# Mutating a minibinder against a ribosomal-protein-alanine acetyltransferase

The target is ribosomal-protein-alanine acetyltransferase from the Parcubacteria group.

Target sequence: MFTAKSEICVHIRPMIRRDMVEVLETENENFEFPWSEDDFNRCFRQRKCFGMAAEFNELVVGFMIYKYHKNRLHLLNFAVSTEFRRRGVGRQMVEELIYKLLDQHLSHIMLKVRETNLAAQVFFRTLGFRAIAVLRDFYIETTEDAYLMQFQFPHDFKDDSFIPVSRISRFAR

Starting binder: MKKKTPDEAYDLAVDYGVDPLDAKGASPAQLAQAKHQLRAVGKNIGMTEDEFRDLLAEIEKRLQ

Computed backbone of the complex, before any changes:
């Protein structure tokens, strides 16, 4: 059982091979239809596809996989370890992605969330994402719709005006 | 109404974060998943069945 009573500070860094045991554990505990190790490896072989780990006390407590395309960043996989939910890990991971928009002069972040994953929908909405489309029957396993969600800087607003996140974090993929 | 070329349709799908060429070398199940996702995007952008068929044919060619 986890509560959002106190946040921890994580170090967000590139994933390395040694992270894969903890990453696969986190993936399998969080998703009904988890990526295989082969799915991660295929992503890493692609140009412009990257993985980041969230580290706390030398443990991997979260990870994300994203891909650059044109002037945007596609968040392909995003998960926080069940033990560390509601501690600010997910918010810090998203803040790192938003920093990359500024640093690399990109325009927006896009991701897809299952229609039934209300926790992830609320989580990303609290962080400034908005649903911009519904992709019907997107998920082959369940025929669920996907909400396509997007983060984009408002004109004339600073990135440090980013709204504090709900500490409840379940995951988007 | 102008028919999208396969290249135009592919570019729009990738704009939605669905790149079926990412499944190159994947299992048959993963390829089926990629094609399923591509169809979902195609419906959202108003792709006709002819356009989708032509897109799939082009993708199959590139996956070889």
């Amino acid at each position: 059982m986890f509560t959002a009573k106190s946040e921890i500070c994580v170090h967000i860094r590139p994933m390395i091979r040694r992270d894969m045991v903890e990453v696969l554990e986190t993936e399998n505990e969080n998703f009904e239809f988890p990526w295989s190790e082969d799915d991660f490896n295929r992503c890493f072989r692609q140009r412009k596809c990257f993985g980041m780990a969230a580290e706390f006390n030398e443990l991997v407590v979260g990870f994300m996989i994203y891909k650059y395309h044109k002037n945007r960043l596609h968040l392909l996989n995003f998960a926080v370890s069940t033990e560390f939910r509601r501690r600010g890990v997910g918010r810090q991971m998203v803040e790192e992605l938003i920093y990359k928009l500024l640093d690399q002069h990109l325009s927006h972040i896009m991701l897809k969330v299952r229609e039934t994953n209300l926790a992830a929908q609320v989580f990303f909405r609290t962080l400034g994402f908005r649903a911009i489309a519904v992709l019907r029957d997107f998920y082959i396993e369940t025929t669920e719709d996907a909400y396509l969600m997007q983060f984009q800087f408002p004109h004339d607003f600073k990135d440090d005006s980013f709204i504090p996140v709900s500490r409840i974090s379940r995951f988007a993929r | 109404m102008k028919k999208k070329t396969p290249d135009e349709a592919y570019d729009l799908a990738v704009d939605y974060g669905v790149d079926p060429l990412d499944a190159k070398g994947a299992s048959p199940a993963q390829l089926a998943q990629a094609k399923h996702q591509l169809r979902a995007v195609g419906k959202n952008i108003g792709m006709t069945e002819d356009e989708f068929r032509d897109l799939l044919a082009e993708i199959e060619k590139r996956l070889q």

Every structure here is computed rather than measured, so read each effect on binding as a prediction.

## 1. Ala40→Glu

Ala40, in the binder's second helix, rests against the target's Phe138. Is predicted binding lost with Ala40→Glu? Yes, it declines sharply, and the starting design remains the incumbent. The variant cannot be placed on the target with confidence. Probably a spot that suits a methyl group cannot take a larger, charged side chain.

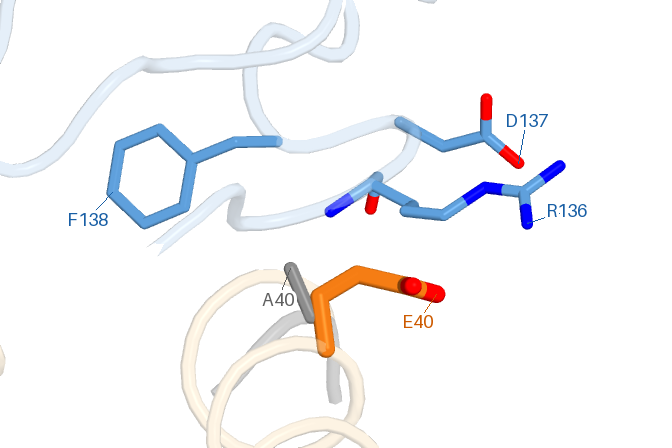
Ala40→Glu near target Arg136, Asp137 and Phe138, with the old side chain gray, the new one orange and target residues blue. The close-ups each come from a single predicted structure, whose polar contacts are dashed; the text counts only contacts that most of the models share.

## 2. Asp15→His

Asp15, in the binder's first helix, hydrogen-bonds to target His69 and forms salt bridges with Lys70 and Arg72. Would Asp15→His help or hurt the modelled interaction? It hurts. Histidine keeps only Arg72, through packing and a hydrogen bond, which suggests that this basic patch wants a negative charge.

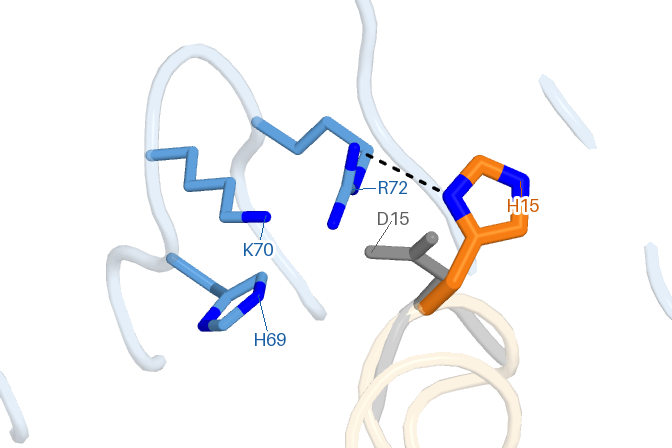
Asp15→His with target His69, Lys70 and Arg72.

## 3. Asp22→Asn

In the binder's loop, Asp22 touches target Gln46 and pairs with Lys67. Is the Asp22→Asn variant predicted to bind more tightly than the incumbent? No, about as tightly, so it is not adopted. The Gln46 contact survives and the salt bridge goes, perhaps cheaply because binder Asp19 also pairs with Lys67.

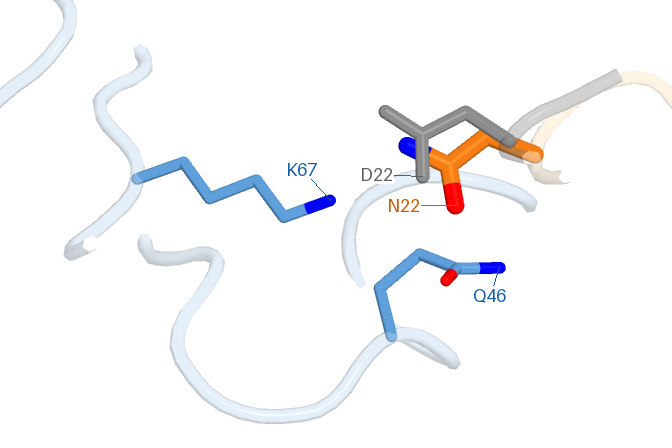
Asp22→Asn with target Gln46 and Lys67.

## 4. Gln33→Glu

Gln33, in the binder's second helix, lies against target Ile140. Is the Gln33→Glu variant expected to bind less well? No, about as well, and the incumbent stays. Glutamate still meets Ile140, and the like charge of nearby target Glu141 seems to cost little.

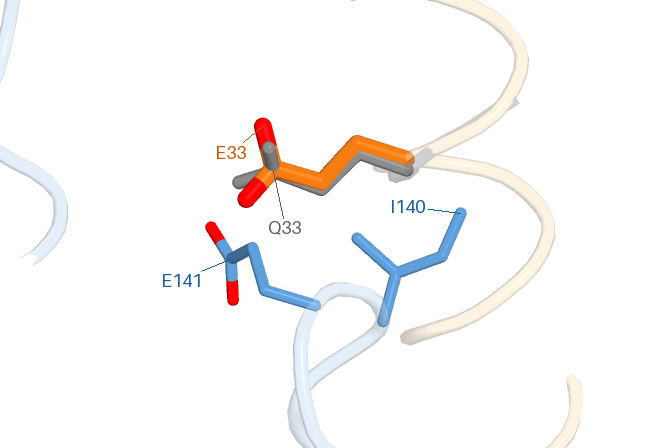
Gln33→Glu beside target Ile140 and Glu141.

## 5. Ala26→Glu

The binder's loop residue Ala26 sits against target Arg42. What consequence does Ala26→Glu have for predicted binding? Essentially none, so alanine stays. Glutamate only grazes Arg42, with no salt bridge, and binder Gln33 loses touch with target Ile140. Neighboring opposite charges do not necessarily pair.

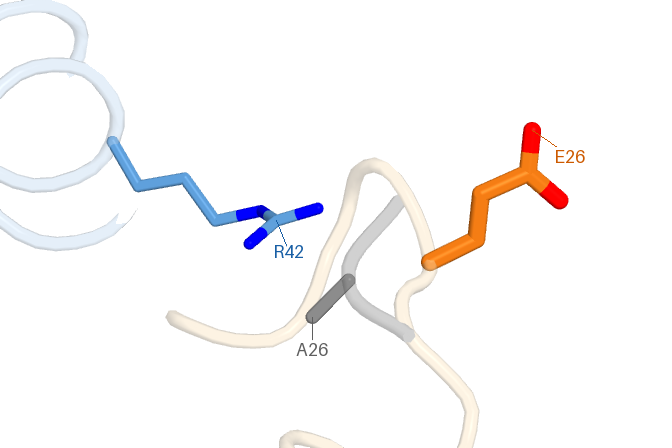
Ala26→Glu beside target Arg42.

## 6. Tyr16→Glu

Tyr16, in the binder's first helix, nestles against target Leu135 and Leu148 while its backbone hydrogen-bonds to Lys112. Tyr16→Glu: keep or toss? Toss; computed binding worsens greatly. The backbone bond remains, and binder Asp22 gains one to target Arg42, but both leucine contacts vanish. A carboxylate is presumably a poor substitute for a ring on this hydrophobic surface.

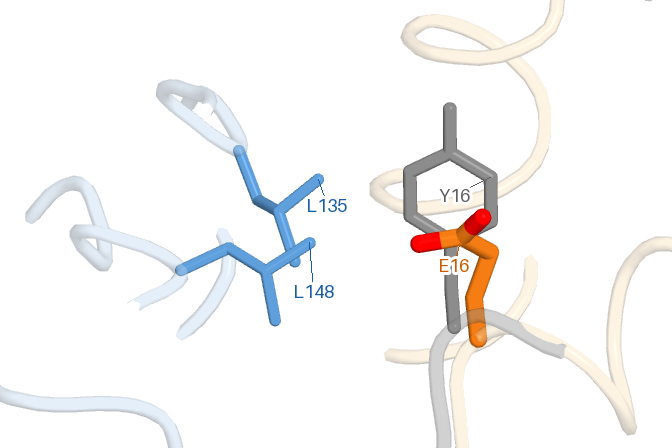
Tyr16→Glu with target Leu135 and Leu148.

## 7. Ala26→Met

Return to binder Ala26 and its contact with target Arg42. Is predicted binding lost with Ala26→Met? Yes, it declines. Methionine lies against the same arginine, so the contacts do not explain the loss.

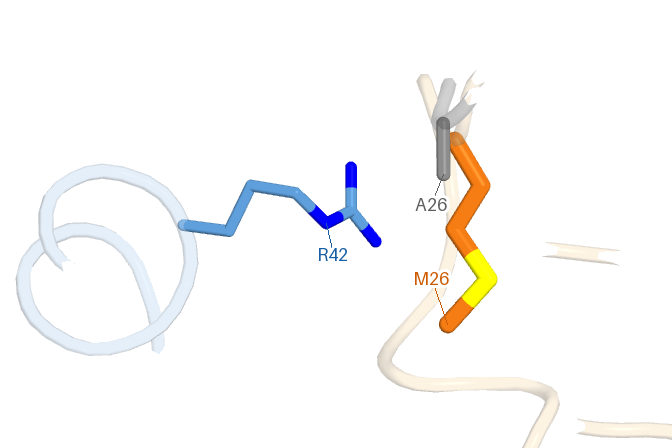
Ala26→Met beside target Arg42.

## 8. Gly17→Tyr

Gly17 opens the binder's loop, its backbone hydrogen-bonded to target Lys112. Would Gly17→Tyr help or hurt the modelled interaction? It hurts badly. No reliable arrangement of the complex emerges. The ring may find no room, or the turn may need a backbone shape that glycine adopts most easily.

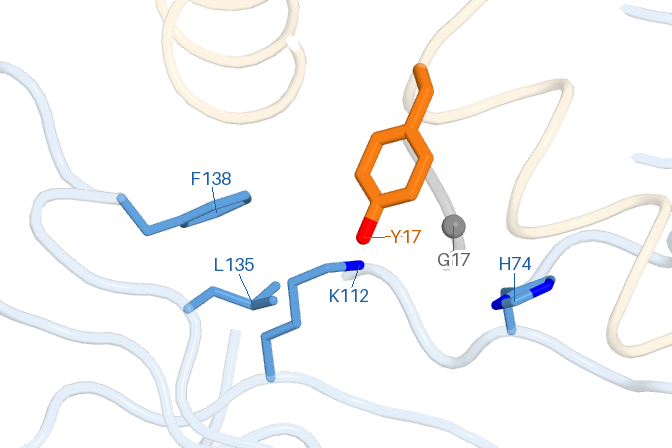
Gly17→Tyr laid onto the earlier design's pose, with target His74, Lys112, Leu135 and Phe138.

## 9. Asp22→Glu

Binder Asp22, recall, touches target Gln46 and pairs with Lys67. Is the Asp22→Glu variant expected to bind more tightly than the incumbent? No, about as tightly, and aspartate stays. Both contacts persist, so the loop apparently accommodates an extra methylene without profiting from it.

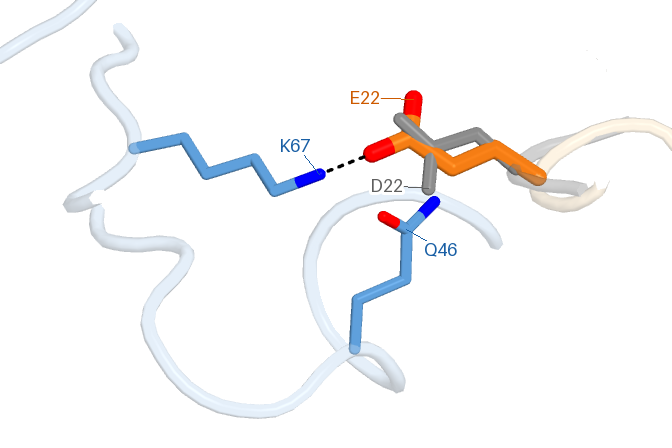
Asp22→Glu with target Gln46 and Lys67.

## 10. Lys43→Arg

Lys43, in the binder's second helix, has no lasting contact with the target. Is the Lys43→Arg variant predicted to bind less well? No, better, and it becomes the incumbent. Arginine hydrogen-bonds to the backbone of target Arg136, and binder His36 gains a hydrogen bond to target Asp137. The guanidinium group, with its longer reach and several donors, probably secures a loop that lysine could not hold.

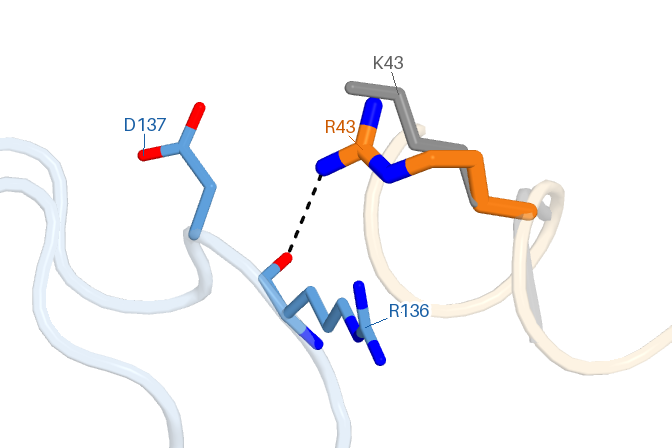
Lys43→Arg with target Arg136 and Asp137.

## 11. Gln37→Ile

Gln37, on the same binder helix, leans on target Phe138. What does Gln37→Ile do to predicted binding? It becomes much weaker. The variant has no dependable placement, so any reason is tentative: isoleucine branches close to the backbone and may fit poorly where flexible glutamine meets the ring.

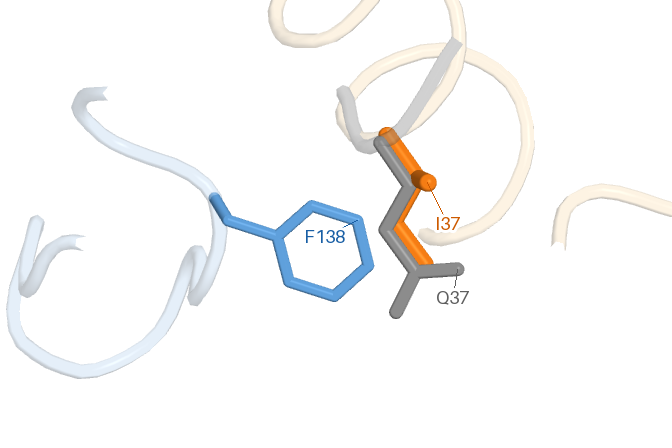
Gln37→Ile beside target Phe138.

## 12. Gln33→Asn

Binder Gln33 still touches target Ile140. Gln33→Asn: keep or toss? Either would do; computed binding is about the same, and glutamine stays. The shorter amide also reaches Ile140. Together with the glutamate result, this suggests a contact that is undemanding about length and charge.

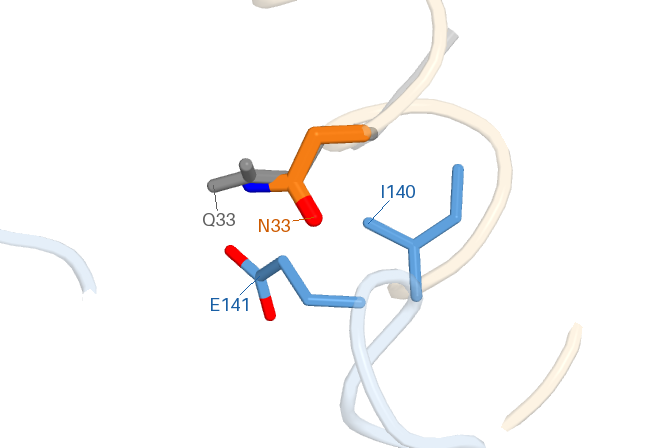
Gln33→Asn with target Ile140 and Glu141.

## 13. Asn44→Glu

Asn44, in the binder's second helix, hydrogen-bonds to the backbone of target Val134 and touches Leu135. Is predicted binding lost with Asn44→Glu? No, it is gained, and Glu44 joins Arg43 in the incumbent. Glutamate keeps Leu135 and trades Val134 for hydrogen bonds to the backbone and side chain of target Ser166. These bonds seem to outweigh a cost elsewhere, as binder Asp15 gives up its packing and backbone bond with target Arg72.

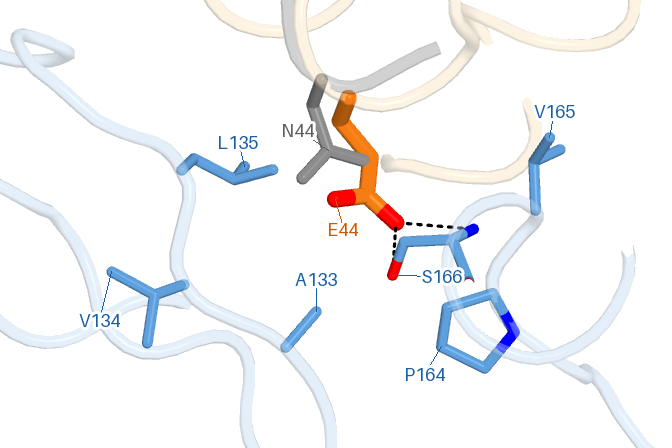
Asn44→Glu with target Val134, Leu135 and Ser166.

## 14. Glu44→Ser

Binder Glu44 now spans target Leu135 and Ser166. Would Glu44→Ser help or hurt the modelled interaction? It hurts a great deal. Serine bonds to the target's Val134 backbone, as asparagine did, but reaches neither Leu135 nor Ser166, and binder His36 loses a hydrogen bond to target Asp137. The side chain is probably too short.

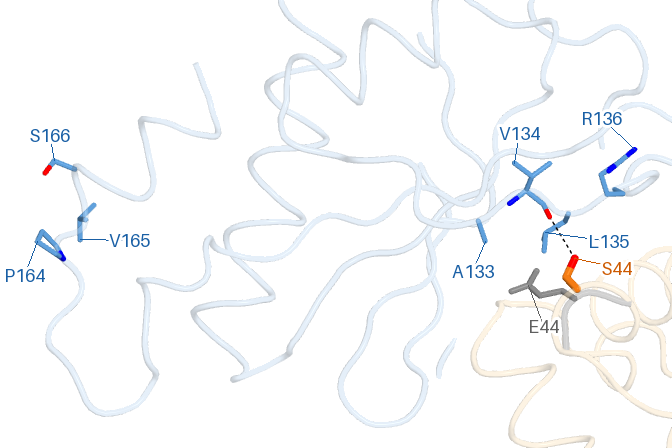
Glu44→Ser with target Val134, Leu135 and Ser166.

## 15. Val14→Lys

Val14, in the binder's first helix, touches target His69. Is the Val14→Lys variant predicted to bind more tightly than the incumbent? No, about as tightly, so valine stays. Lysine maintains the contact, presumably through the hydrocarbon part of its side chain.

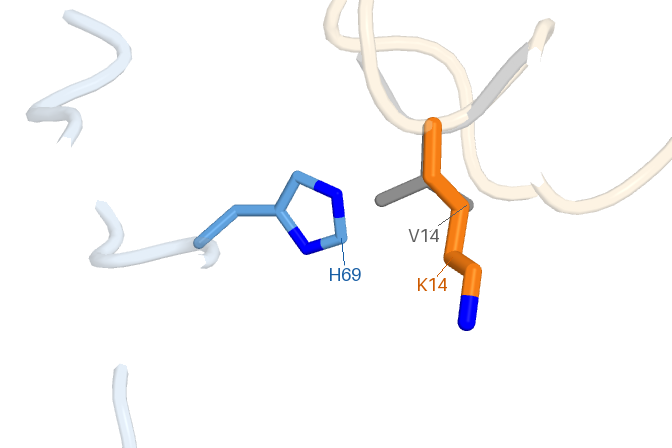
Val14→Lys beside target His69.

## 16. Pro6→Thr

Pro6, early in the binder's first helix, makes no consistent contact with the target. Is the Pro6→Thr variant expected to bind less well? No, about as well, and the incumbent stands. Threonine finds no steady partner either, as one would expect away from the interface.

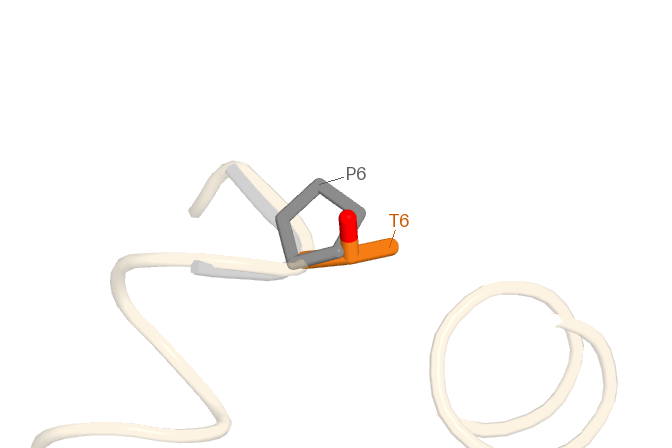
Pro6→Thr, with no target residue close enough to draw.

## 17. Glu44→Met

Binder Glu44 offers both packing against target Leu135 and hydrogen bonds to Ser166. What consequence does Glu44→Met have for predicted binding? It becomes weaker. Methionine touches target Ala133 and Leu135 but makes no bond to Ser166. Elsewhere, binder Arg43 loses a salt bridge with target Asp137, binder Tyr16 shifts from target Leu135 to Met110, and binder Asp15 recovers its earlier contacts with target Arg72. Length and packing alone apparently cannot replace the carboxylate.

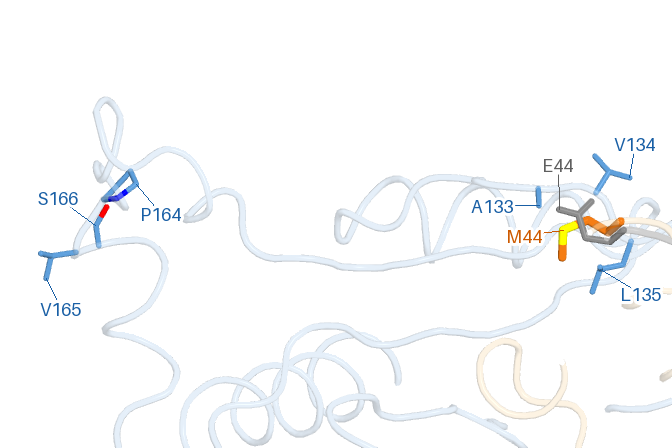
Glu44→Met with target Ala133, Leu135 and Ser166.

## 18. Asp15→Trp

In the incumbent, Asp15 hydrogen-bonds to target His69, pairs with Lys70 and Arg72, and touches Phe162. Asp15→Trp: keep or toss? Toss; computed binding worsens. Tryptophan spreads over target Arg72, Met110, Ile132 and Leu148, but the hydrogen bond and salt bridges are gone. As with histidine, losing the negative charge likely costs more than a ring repays.

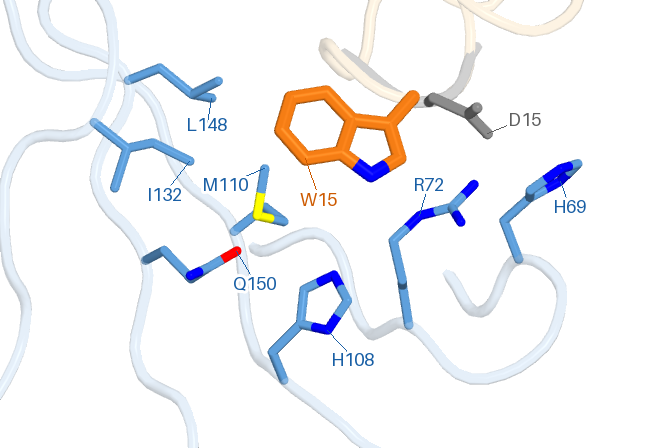
Asp15→Trp with target His69, Arg72, Met110, Ile132 and Leu148.

## What does this target want from a binder?

The best design carries Lys43→Arg + Asn44→Glu and is predicted to bind far better than the starting one, with a confidently modelled interface.

Final binder: MKKKTPDEAYDLAVDYGVDPLDAKGASPAQLAQAKHQLRAVGREIGMTEDEFRDLLAEIEKRLQ

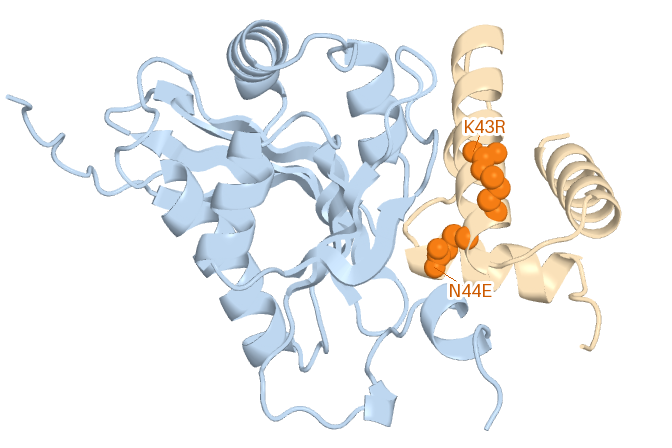
The final complex, with the target pale blue, the binder pale orange and the changed side chains, Arg43 and Glu44, as orange spheres.

Along the binder's first helix and into its loop, the predictions favor aspartate at 15, facing target His69, Lys70 and Arg72; an aromatic ring at 16, covering target Leu135 and Leu148; and glycine at 17, beside target Lys112.

On the second helix, they favor glutamine at 37 and a small alanine at 40, both against target Phe138. They also favor long, charged side chains that reach polar partners: arginine at 43 for target Arg136 and Asp137, and glutamate at 44 for target Ser166, with packing against Leu135 along the way.

Binder positions 6, 14, 22 and 33 tolerate the mutations tried without predicted gain, while 26 accepts glutamate but not methionine. The predictions argue against trading the acid at 15 for a ring, putting glutamate at 16 or 40, adding bulk at 17, placing isoleucine at 37, or making 44 short or nonpolar.